# Side-chain choices in a minibinder against restriction endonuclease subunit R

A site that mixes greasy and charged side chains poses an awkward chemical problem: a binder has to cover the hydrocarbon without stranding the charges away from water. This site, on restriction endonuclease subunit R from Bacteroidia (possibly a single domain of it), was such a mixture, spread over helix, strand and loop. The binding judgments below came from predicted interfaces, and no structure or outcome was checked by experiment.

Target sequence: MTAFEPLALPAYNPRLRKGEDHNEIFDPVRKKWVVLTPEEWVRQHVINTLIAYQDVPPGLIAIEKGFKFNTRTYRADIVIYNTKRKPVLIVECKAPDVKISQTVFEQIFRYNLVLKVPFLWVTNGNTNYVAEIDYLSKSSKFLDALPVFKIMDAY

Starting 87-residue minibinder: ELEEIAEAFYRKYRKDYPKMTPEDKEDLVLWIYAFEFASGGGEIAEILKRSFLERARRKGVEDPEAFYDEFMRILSDPEFLREFLEQ

The two are predicted to dock like this:
């Protein structure tokens, strides 16, 4: 009852507990228990992947980062900063049963109007698109793998 | 600036497509930004083009491909863009 289906992302042993109306999962970045939804299941696997496999320091991960552009307020799912305090990666998480479509790419590019990061990651936990944006050549491409923190920190 | 270009596109096309709203102007800012990173083609460019075409259809654009082609043509040529902004 407490765990959802396995994801293509690296498995781990999340901290789970029963809440009043729903199960909860511990978020080690926000240091609190959050409601376990299908999307949160994906988000927590993403956080674990970043920390355990990409060597991202937890203190450089921002979750639900709010920012303004013109008259609108936006909230990016996950933003990674490097040690120079520059934003370097935006991650957009969807529930596993949500197909990654054109609209998800619209969302992450809309956040990038403000943040202008070199790396983007769109995922539902099973399908993953990682993109690199090159601002000098004004081009973009998909990558075969998510960059490790050492690469992101060089920006 | 992206907002100035989006305003010009919105002003031009709202007359032909009355379902266009001020929110569509903000979406045009997105598309002008995305053009910088999609103009060379590739998989990301094709994904963004499909999204543009789908939105154009929802707004009642009769020929979304022609609409997209005109949008890209104006943005890709500095002279066309300059003339477009001066209207």
């Amino acid at each position: 009852m407490t765990a959802f289906e396995p994801l293509a992302l690296p498995a781990y042993n999340p901290r789970l507990r029963k809440g009043e109306d729903h199960n909860e999962i511990f978020d080690p970045v926000r240091k609190k228990w959050v409601v376990l939804t299908p999307e949160e299941w994906v988000r927590q696997h993403v956080i674990n992947t970043l920390i355990a496999y990409q060597d991202v320091p937890p203190g450089l991960i921002a979750i639900e980062k709010g920012f303004k552009f013109n008259t609108r307020t936006y909230r990016a799912d996950i933003v990674i900063y490097n040690t120079k305090r520059k934003p370097v990666l935006i991650v957009e998480c969807k529930a596993p049963d949500v197909k990654i479509s054109q609209t998800v790419f619209e969302q992450i590019f809309r956040y990038n109007l403000v943040l202008k990061v070199p790396f983007l990651w769109v995922t539902n936990g099973n399908t993953n698109y990682v993109a690199e944006i090159d601002y000098l050549s004004k081009s973009s491409k998909f990558l075969d793998a998510l960059p490790v923190f050492k690469i992101m920190d060089a920006y | 600036e992206l907002e100035e270009i989006a305003e010009a596109f919105y002003r031009k096309y709202r007359k032909d497509y009355p379902k266009m709203t001020p929110e569509d102007k903000e979406d045009l800012v997105l598309w002008i930004y995305a053009f910088e990173f999609a103009s060379g083609g590739g998989e990301i460019a094709e994904i963004l083009k499909r999204s543009f075409l789908e939105r154009a259809r929802r707004k009642g654009v009769e020929d979304p491909e022609a609409f997209y082609d005109e949008f890209m043509r104006i943005l890709s040529d500095p002279e066309f863009l300059r003339e477009f902004l001066e209207q």

Each design was made from, and compared with, the best one so far, called the incumbent.

## Design 1

The substitutions were glutamate 26 to lysine and leucine 48 to valine. Glu26, in the binder's second helix, had hydrogen-bonded to the target's Thr71 and formed a salt bridge with its Arg72. Leu48, in the third helix, had rested on the target's Phe109.

In the presence of this pair, predicted binding appeared diminished. No reliable pose emerged. Charge reversal beside an arginine and a shorter hydrophobic side chain were both plausible causes.

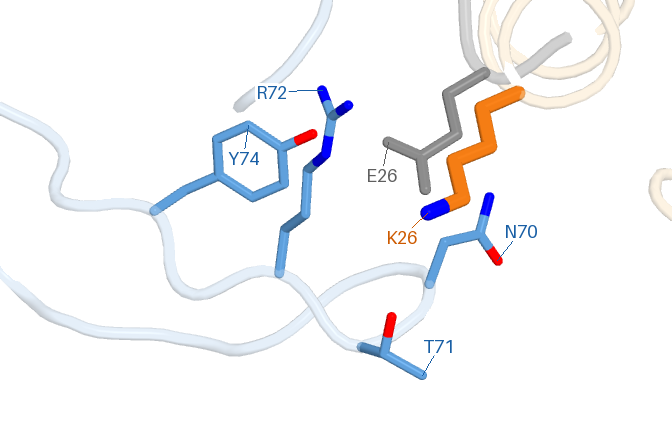
Glutamate 26 to lysine near the target's Asn70, Thr71, Arg72 and Tyr74, with the old side chain gray, the new one orange and target residues blue. Only one of the repeated predictions is pictured each time, with dashes for its possible hydrogen bonds; only those that persist from model to model count as bonds in the text.

## Design 2

Isoleucine 47 to serine came with arginine 55 to alanine, both in the third helix. Ile47 had touched the target's Gln102, Phe105 and Phe142, while Arg55 had paired with the target's Glu106, close to its Arg110.

What these substitutions did to predicted binding was weaken it sharply, leaving the placement uncertain. Uncovering two aromatic rings and removing a salt bridge could each have contributed.

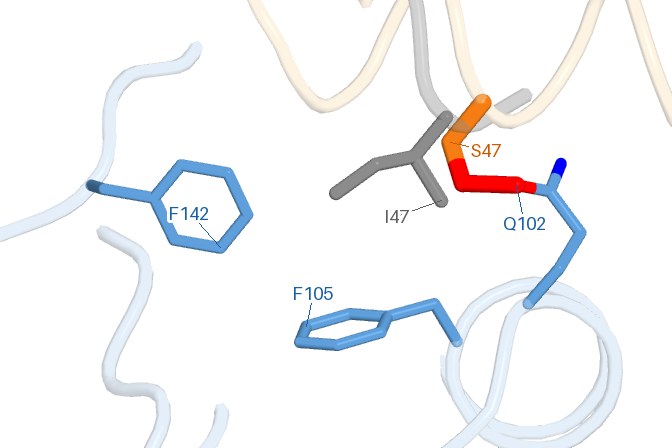
Isoleucine 47 to serine beside the target's Gln102, Phe105 and Phe142.

## Design 3

This design combined phenylalanine 37 to leucine, isoleucine 44 to threonine, isoleucine 47 to methionine and arginine 55 to glutamate. Phe37 had lain against the target's Ile133, Tyr135, Lys138 and Ser139, and Ile44 against its Phe109 and Ser140 through Phe142. Ile47 and Arg55 had the partners just described.

The binder bearing all four was predicted to engage the target less tightly than the incumbent, with no dependable pose. Suspects included the polar threonine among aromatic rings and a new acid facing the target's Glu106.

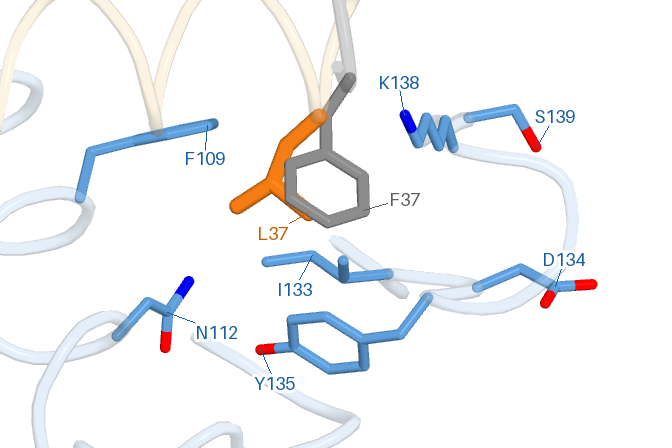
Phenylalanine 37 to leucine near the target's Phe109, Ile133, Tyr135 and Lys138.

## Design 4

Phenylalanine 37 to arginine was paired with arginine 50 to lysine. Phe37 had covered the target's Ile133 and Tyr135, whereas Arg50 had only grazed its Gln102.

In this binder, the pair reduced predicted binding, and the complex could not be placed with confidence. A positive charge on a hydrophobic patch near the target's Lys138 seemed the likelier culprit, though it was not tested alone.

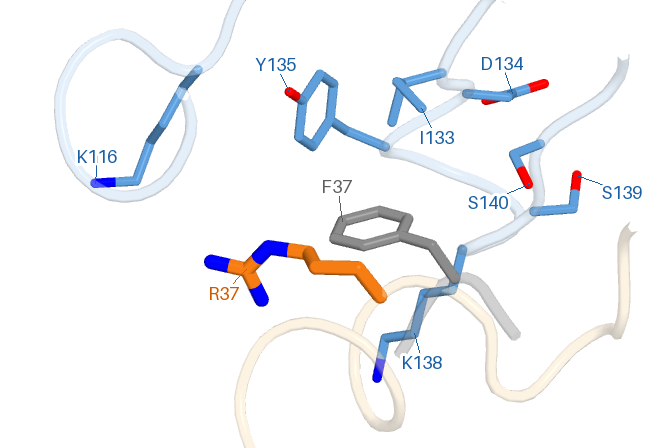
Phenylalanine 37 to arginine near the target's Ile133, Tyr135, Lys138 and Ser140.

## Design 5

The substitutions were leucine 2 to alanine, glutamate 3 to glutamine, leucine 30 to histidine and glutamate 36 to glutamine. Leu2 had lacked a steady partner. On the target, Glu3 had hydrogen-bonded to Asn70, Leu30 had touched Glu106, Phe109 and Arg110, and Glu36 had paired with Lys138.

The predicted verdict on the four was a loss, without a trustworthy pose. Histidine may have been too polar for Leu30's place, but the causes could not be separated.

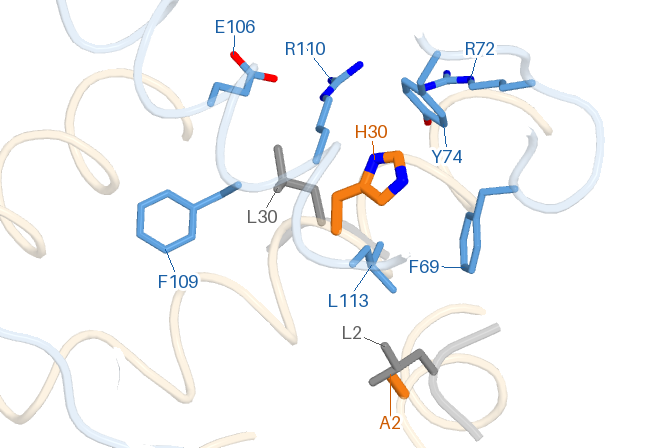
Leucine 30 to histidine and leucine 2 to alanine, with the target's Glu106, Phe109, Arg110 and Leu113.

## Design 6

Glutamate 23 to leucine accompanied glutamate 26 to arginine. Glu23, in the second helix, had brushed the target's Arg72, with which Glu26 had formed a salt bridge.

With both installed, the binder was predicted to be inferior, and its position was unresolved. As in design 1, a base at position 26 may have clashed with the target's arginine.

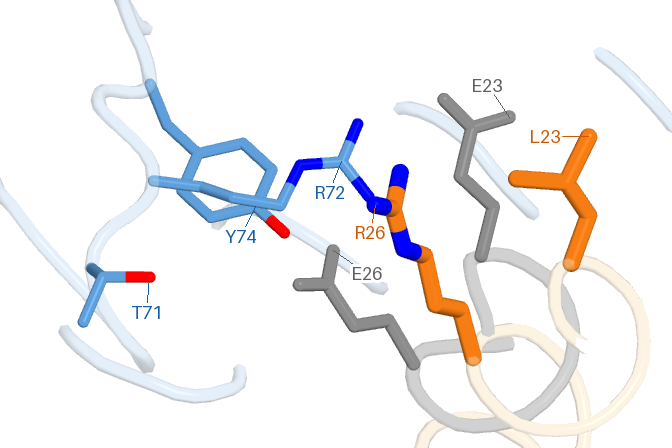
Glutamate 26 to arginine and glutamate 23 to leucine beside the target's Thr71, Arg72 and Tyr74.

## Design 7

This design combined leucine 30 to tyrosine, glutamate 36 to glutamine, phenylalanine 37 to valine and serine 39 to arginine. On the target, Leu30 had touched Glu106, Phe109 and Arg110, Glu36 had paired with Lys138, and Phe37 had covered Ile133 and Tyr135. Ser39, in a loop, had lacked a steady partner.

In the presence of these four, predicted binding appeared enhanced, and they entered the incumbent. Tyr30 kept leucine's partners, while Gln36 gave up the salt bridge. Val37 touched the target's Phe109, Ile133 and Tyr135 and made backbone-to-backbone hydrogen bonds with its Ser139 and Ser140. Arg39 made another with the target's Lys138.

The compact valine may have let the backbones approach and pair, although no substitution could be credited alone. Gln36 had also appeared in design 5, so it was evidently tolerable in the right company.

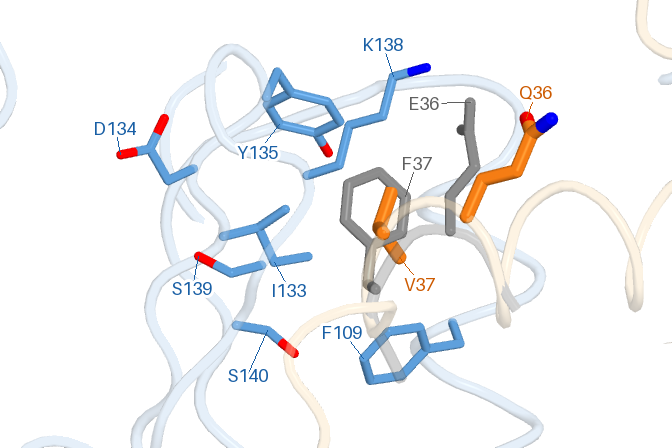
Phenylalanine 37 to valine and glutamate 36 to glutamine near the target's Phe109, Ile133, Tyr135 and Lys138 through Ser140.

## Design 8

The sole substitution was glutamate 23 to arginine. In the incumbent, Glu23 had leaned on the target's Arg72, forming a salt bridge and a hydrogen bond from its own backbone.

What this did to predicted binding was strengthen it greatly, and Arg23 was kept. It hydrogen-bonded to the backbone of the target's Thr71, and the binder's Arg50 settled against the target's Gln102. Arginine's reach may have helped, but the contacts did not explain so large a gain, since a salt bridge had given way to neighboring like charges.

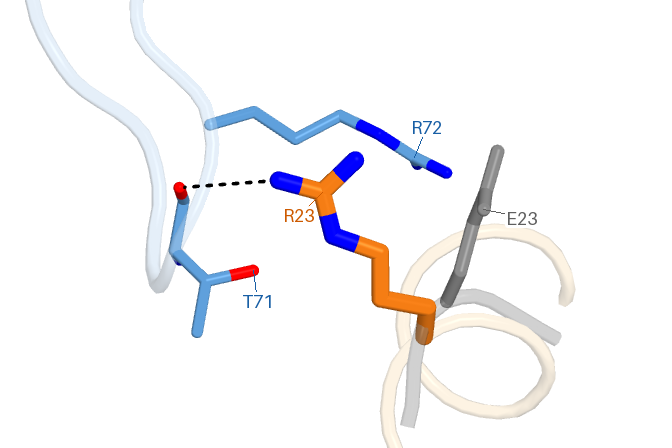
Glutamate 23 to arginine beside the target's Thr71 and Arg72.

## Design 9

Glutamate 26 to lysine was tried by itself. Glu26 had nestled against the target's Asn70 and Thr71, hydrogen-bonding to the threonine's side chain and backbone.

The binder bearing Lys26 was predicted to engage the target far less tightly than the incumbent, and no credible pose remained. Lysine could not accept hydrogen bonds as a carboxylate does, and it probably added unwelcome charge near the target's Arg72.

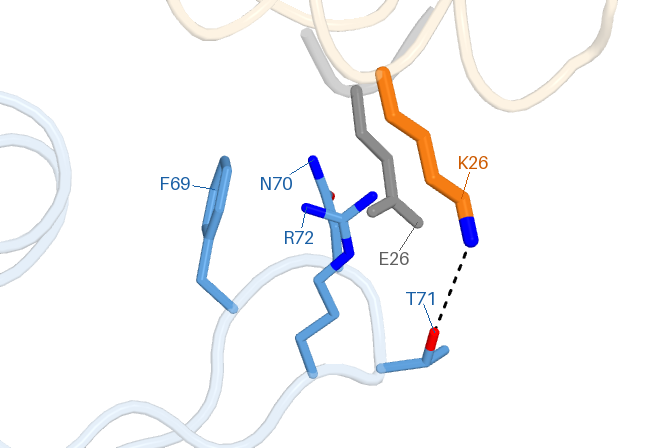
Glutamate 26 to lysine beside the target's Phe69 through Arg72.

## Design 10

The substitution was arginine 55 to histidine. Arg55 had formed a salt bridge with the target's Glu106 while sitting near its Arg110.

In this binder, histidine boosted predicted binding and was carried forward. His55 lay against the target's Glu106 and hydrogen-bonded to it. Being mostly neutral, it probably satisfied the acid without repelling the neighboring arginine. The alanine and glutamate tried earlier would not ordinarily have donated that bond.

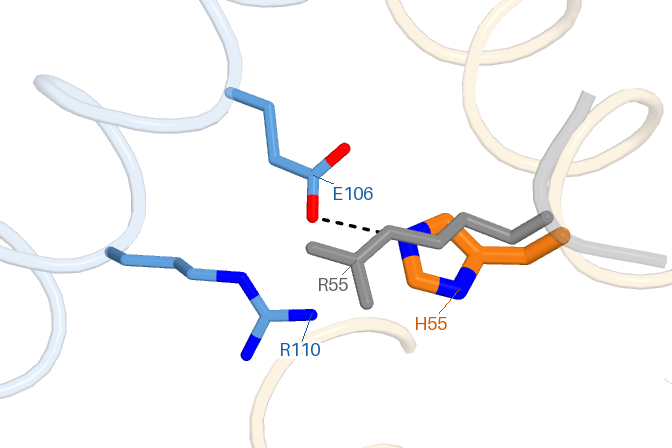
Arginine 55 to histidine beside the target's Glu106 and Arg110.

## Design 11

Leucine 2 to glutamate altered the first helix, where Leu2 had made glancing contact with the target's Leu113.

The predicted verdict on Glu2 was a loss. It only skimmed the target's Lys116, while the binder's Tyr33 gained a hydrogen bond to the target's Tyr135. These small shifts did not clearly account for the decline.

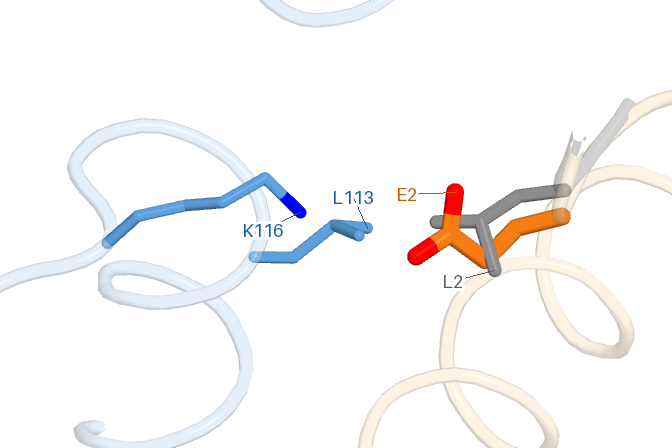
Leucine 2 to glutamate near the target's Leu113 and Lys116.

## Design 12

Aspartate 27 to methionine came with glutamate 54 to aspartate. Asp27 had formed salt bridges with the target's Arg72 and Arg110, and Glu54 had hydrogen-bonded to its Gln102.

With both installed, the binder was predicted to be far inferior and had no settled pose. Losing an acid shared by two arginines seemed the larger cost, though the shorter Asp54 might also have missed its partner.

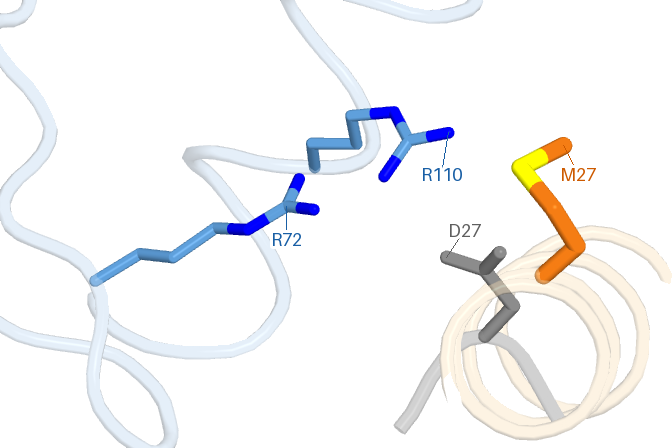
Aspartate 27 to methionine near the target's Arg72 and Arg110.

## Design 13

The substitution was glutamate 26 to phenylalanine. Glu26 had contacted the target's Asn70, hydrogen-bonded to its Thr71 and, in this incumbent, paired with its Arg72.

In the presence of Phe26, predicted binding appeared greatly diminished, with the placement in doubt. Since an uncharged ring fared badly too, the common problem at this position was probably loss of the carboxylate, beyond any repulsion.

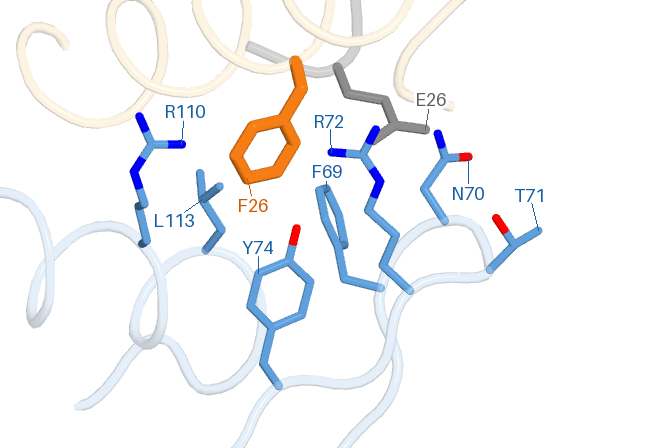
Glutamate 26 to phenylalanine near the target's Phe69 through Arg72 and Tyr74.

## Design 14

Tyrosine 68 to phenylalanine and phenylalanine 84 to leucine fell in the fourth and fifth helices. Neither original residue had steadily touched the target.

What the pair did to predicted binding was strengthen it, and both were retained. The new residues also lacked steady target contacts, so the interface offered no explanation. Better packing within the binder was one possibility.

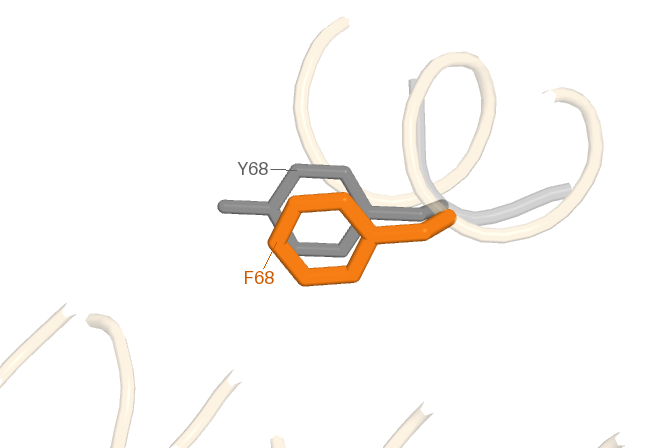
Tyrosine 68 to phenylalanine, with no target residue near enough to draw.

## Design 15

The substitutions were aspartate 27 to serine, tryptophan 31 to glutamate, serine 51 to glycine and glutamate 54 to asparagine. On the target, Asp27 had bridged Arg72 and Arg110, Trp31 and Ser51 had contacted Glu106, and Ser51 and Glu54 had contacted Gln102.

The binder bearing these was predicted to engage the target much less tightly than the incumbent, without a convincing pose. Lost salt bridges, an acid facing the target's Glu106 and a helix-loosening glycine could all have contributed.

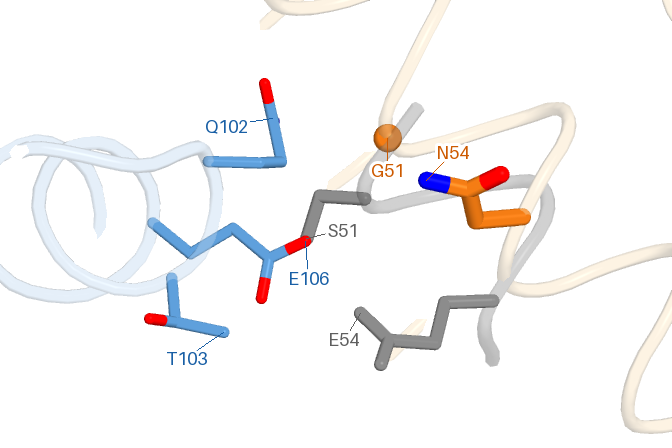
Serine 51 to glycine and glutamate 54 to asparagine near the target's Gln102, Thr103 and Glu106.

## Design 16

Isoleucine 44 to aspartate was paired with isoleucine 47 to alanine. Together, the isoleucines had covered the target's Phe105, Phe109 and Phe142.

In this binder, the pair reduced predicted binding severely, and no pose could be trusted. Burying a carboxylate among aromatic rings while shrinking its neighbor probably undid the hydrophobic contact.

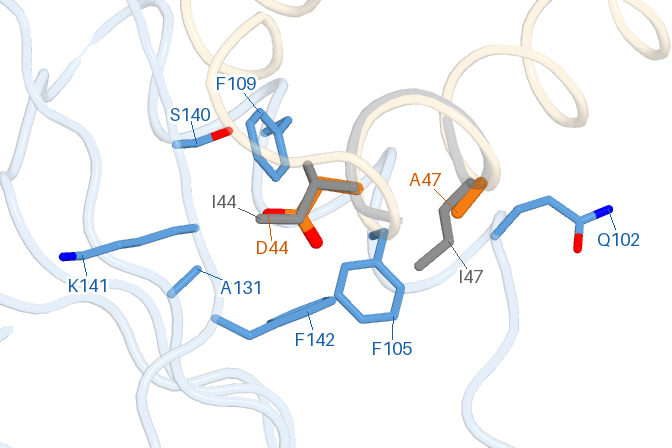
Isoleucine 44 to aspartate and isoleucine 47 to alanine, laid onto the earlier design's pose near the target's Phe105, Phe109 and Phe142.

## Design 17

Leucine 2 to methionine came with tyrosine 30 to tryptophan. Leu2 had grazed the target's Leu113, and Tyr30 had rested on its Glu106, Phe109 and Arg110.

The predicted verdict on the pair was a large loss. Met2 sat against the target's Leu113 and Trp30 kept tyrosine's partners, but the binder's Val29 and Arg50 lost touch with the target's Leu113 and Gln102, respectively. The bulkier ring may have propped the surfaces apart, though methionine could not be ruled out.

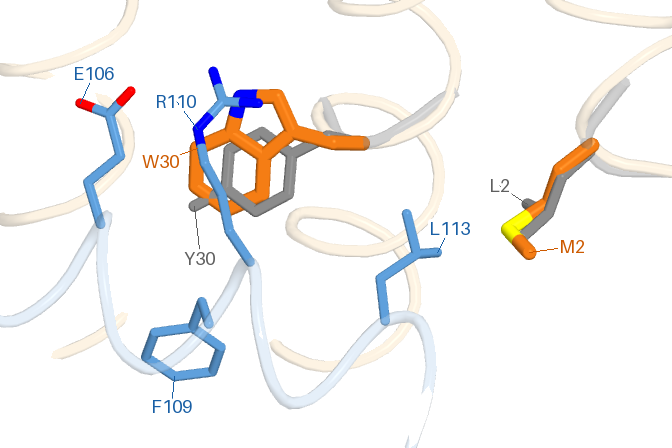
Tyrosine 30 to tryptophan and leucine 2 to methionine near the target's Glu106, Phe109, Arg110 and Leu113.

## The best design and what the target wanted

Design 14 was the overall best, carrying the substitutions from designs 7, 8, 10 and 14. Its interface was modelled with confidence, and its predicted binding was far better than that of the start.

Final sequence: ELEEIAEAFYRKYRKDYPKMTPRDKEDLVYWIYAFQVARGGGEIAEILKRSFLEHARRKGVEDPEAFFDEFMRILSDPEFLRELLEQ

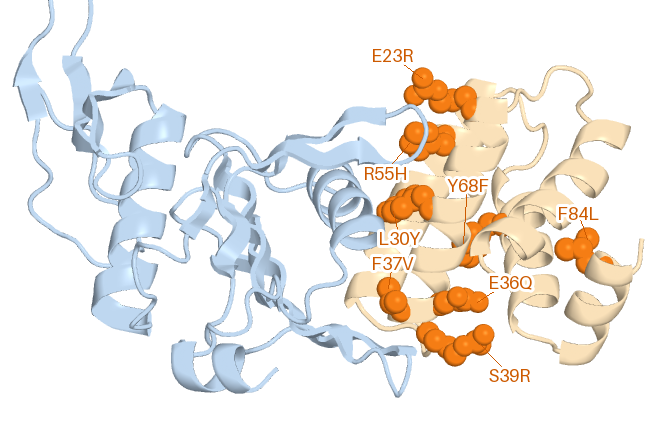
The final complex, with the target pale blue, the binder pale orange and side chains that differ from the start shown as orange spheres.

The predictions favored a hydrophobic center built from the binder's second and third helices. Ile44, Ile47 and Leu48 covered the target's phenylalanines, Tyr30 lay over its Phe109, and compact Val37 accompanied backbone pairing with its Ser139 and Ser140. Val29 and Tyr33, never varied, covered the target's Leu113.

Around that center, they favored acids at binder positions 26 and 27, facing the target's Thr71, Arg72 and Arg110. They also preferred arginine to glutamate at 23, and histidine as a hydrogen-bond donor at 55, joining Ser51 at the target's Glu106.

The clearest thing to avoid was replacing Glu26 with a base or an aromatic ring, and an acid at binder position 2 was also disfavored. On the weaker evidence of combined substitutions, the predictions argued against removing Asp27, small or polar residues at 44 and 47, arginine at 37, tryptophan at 30, and acids facing the target's Glu106.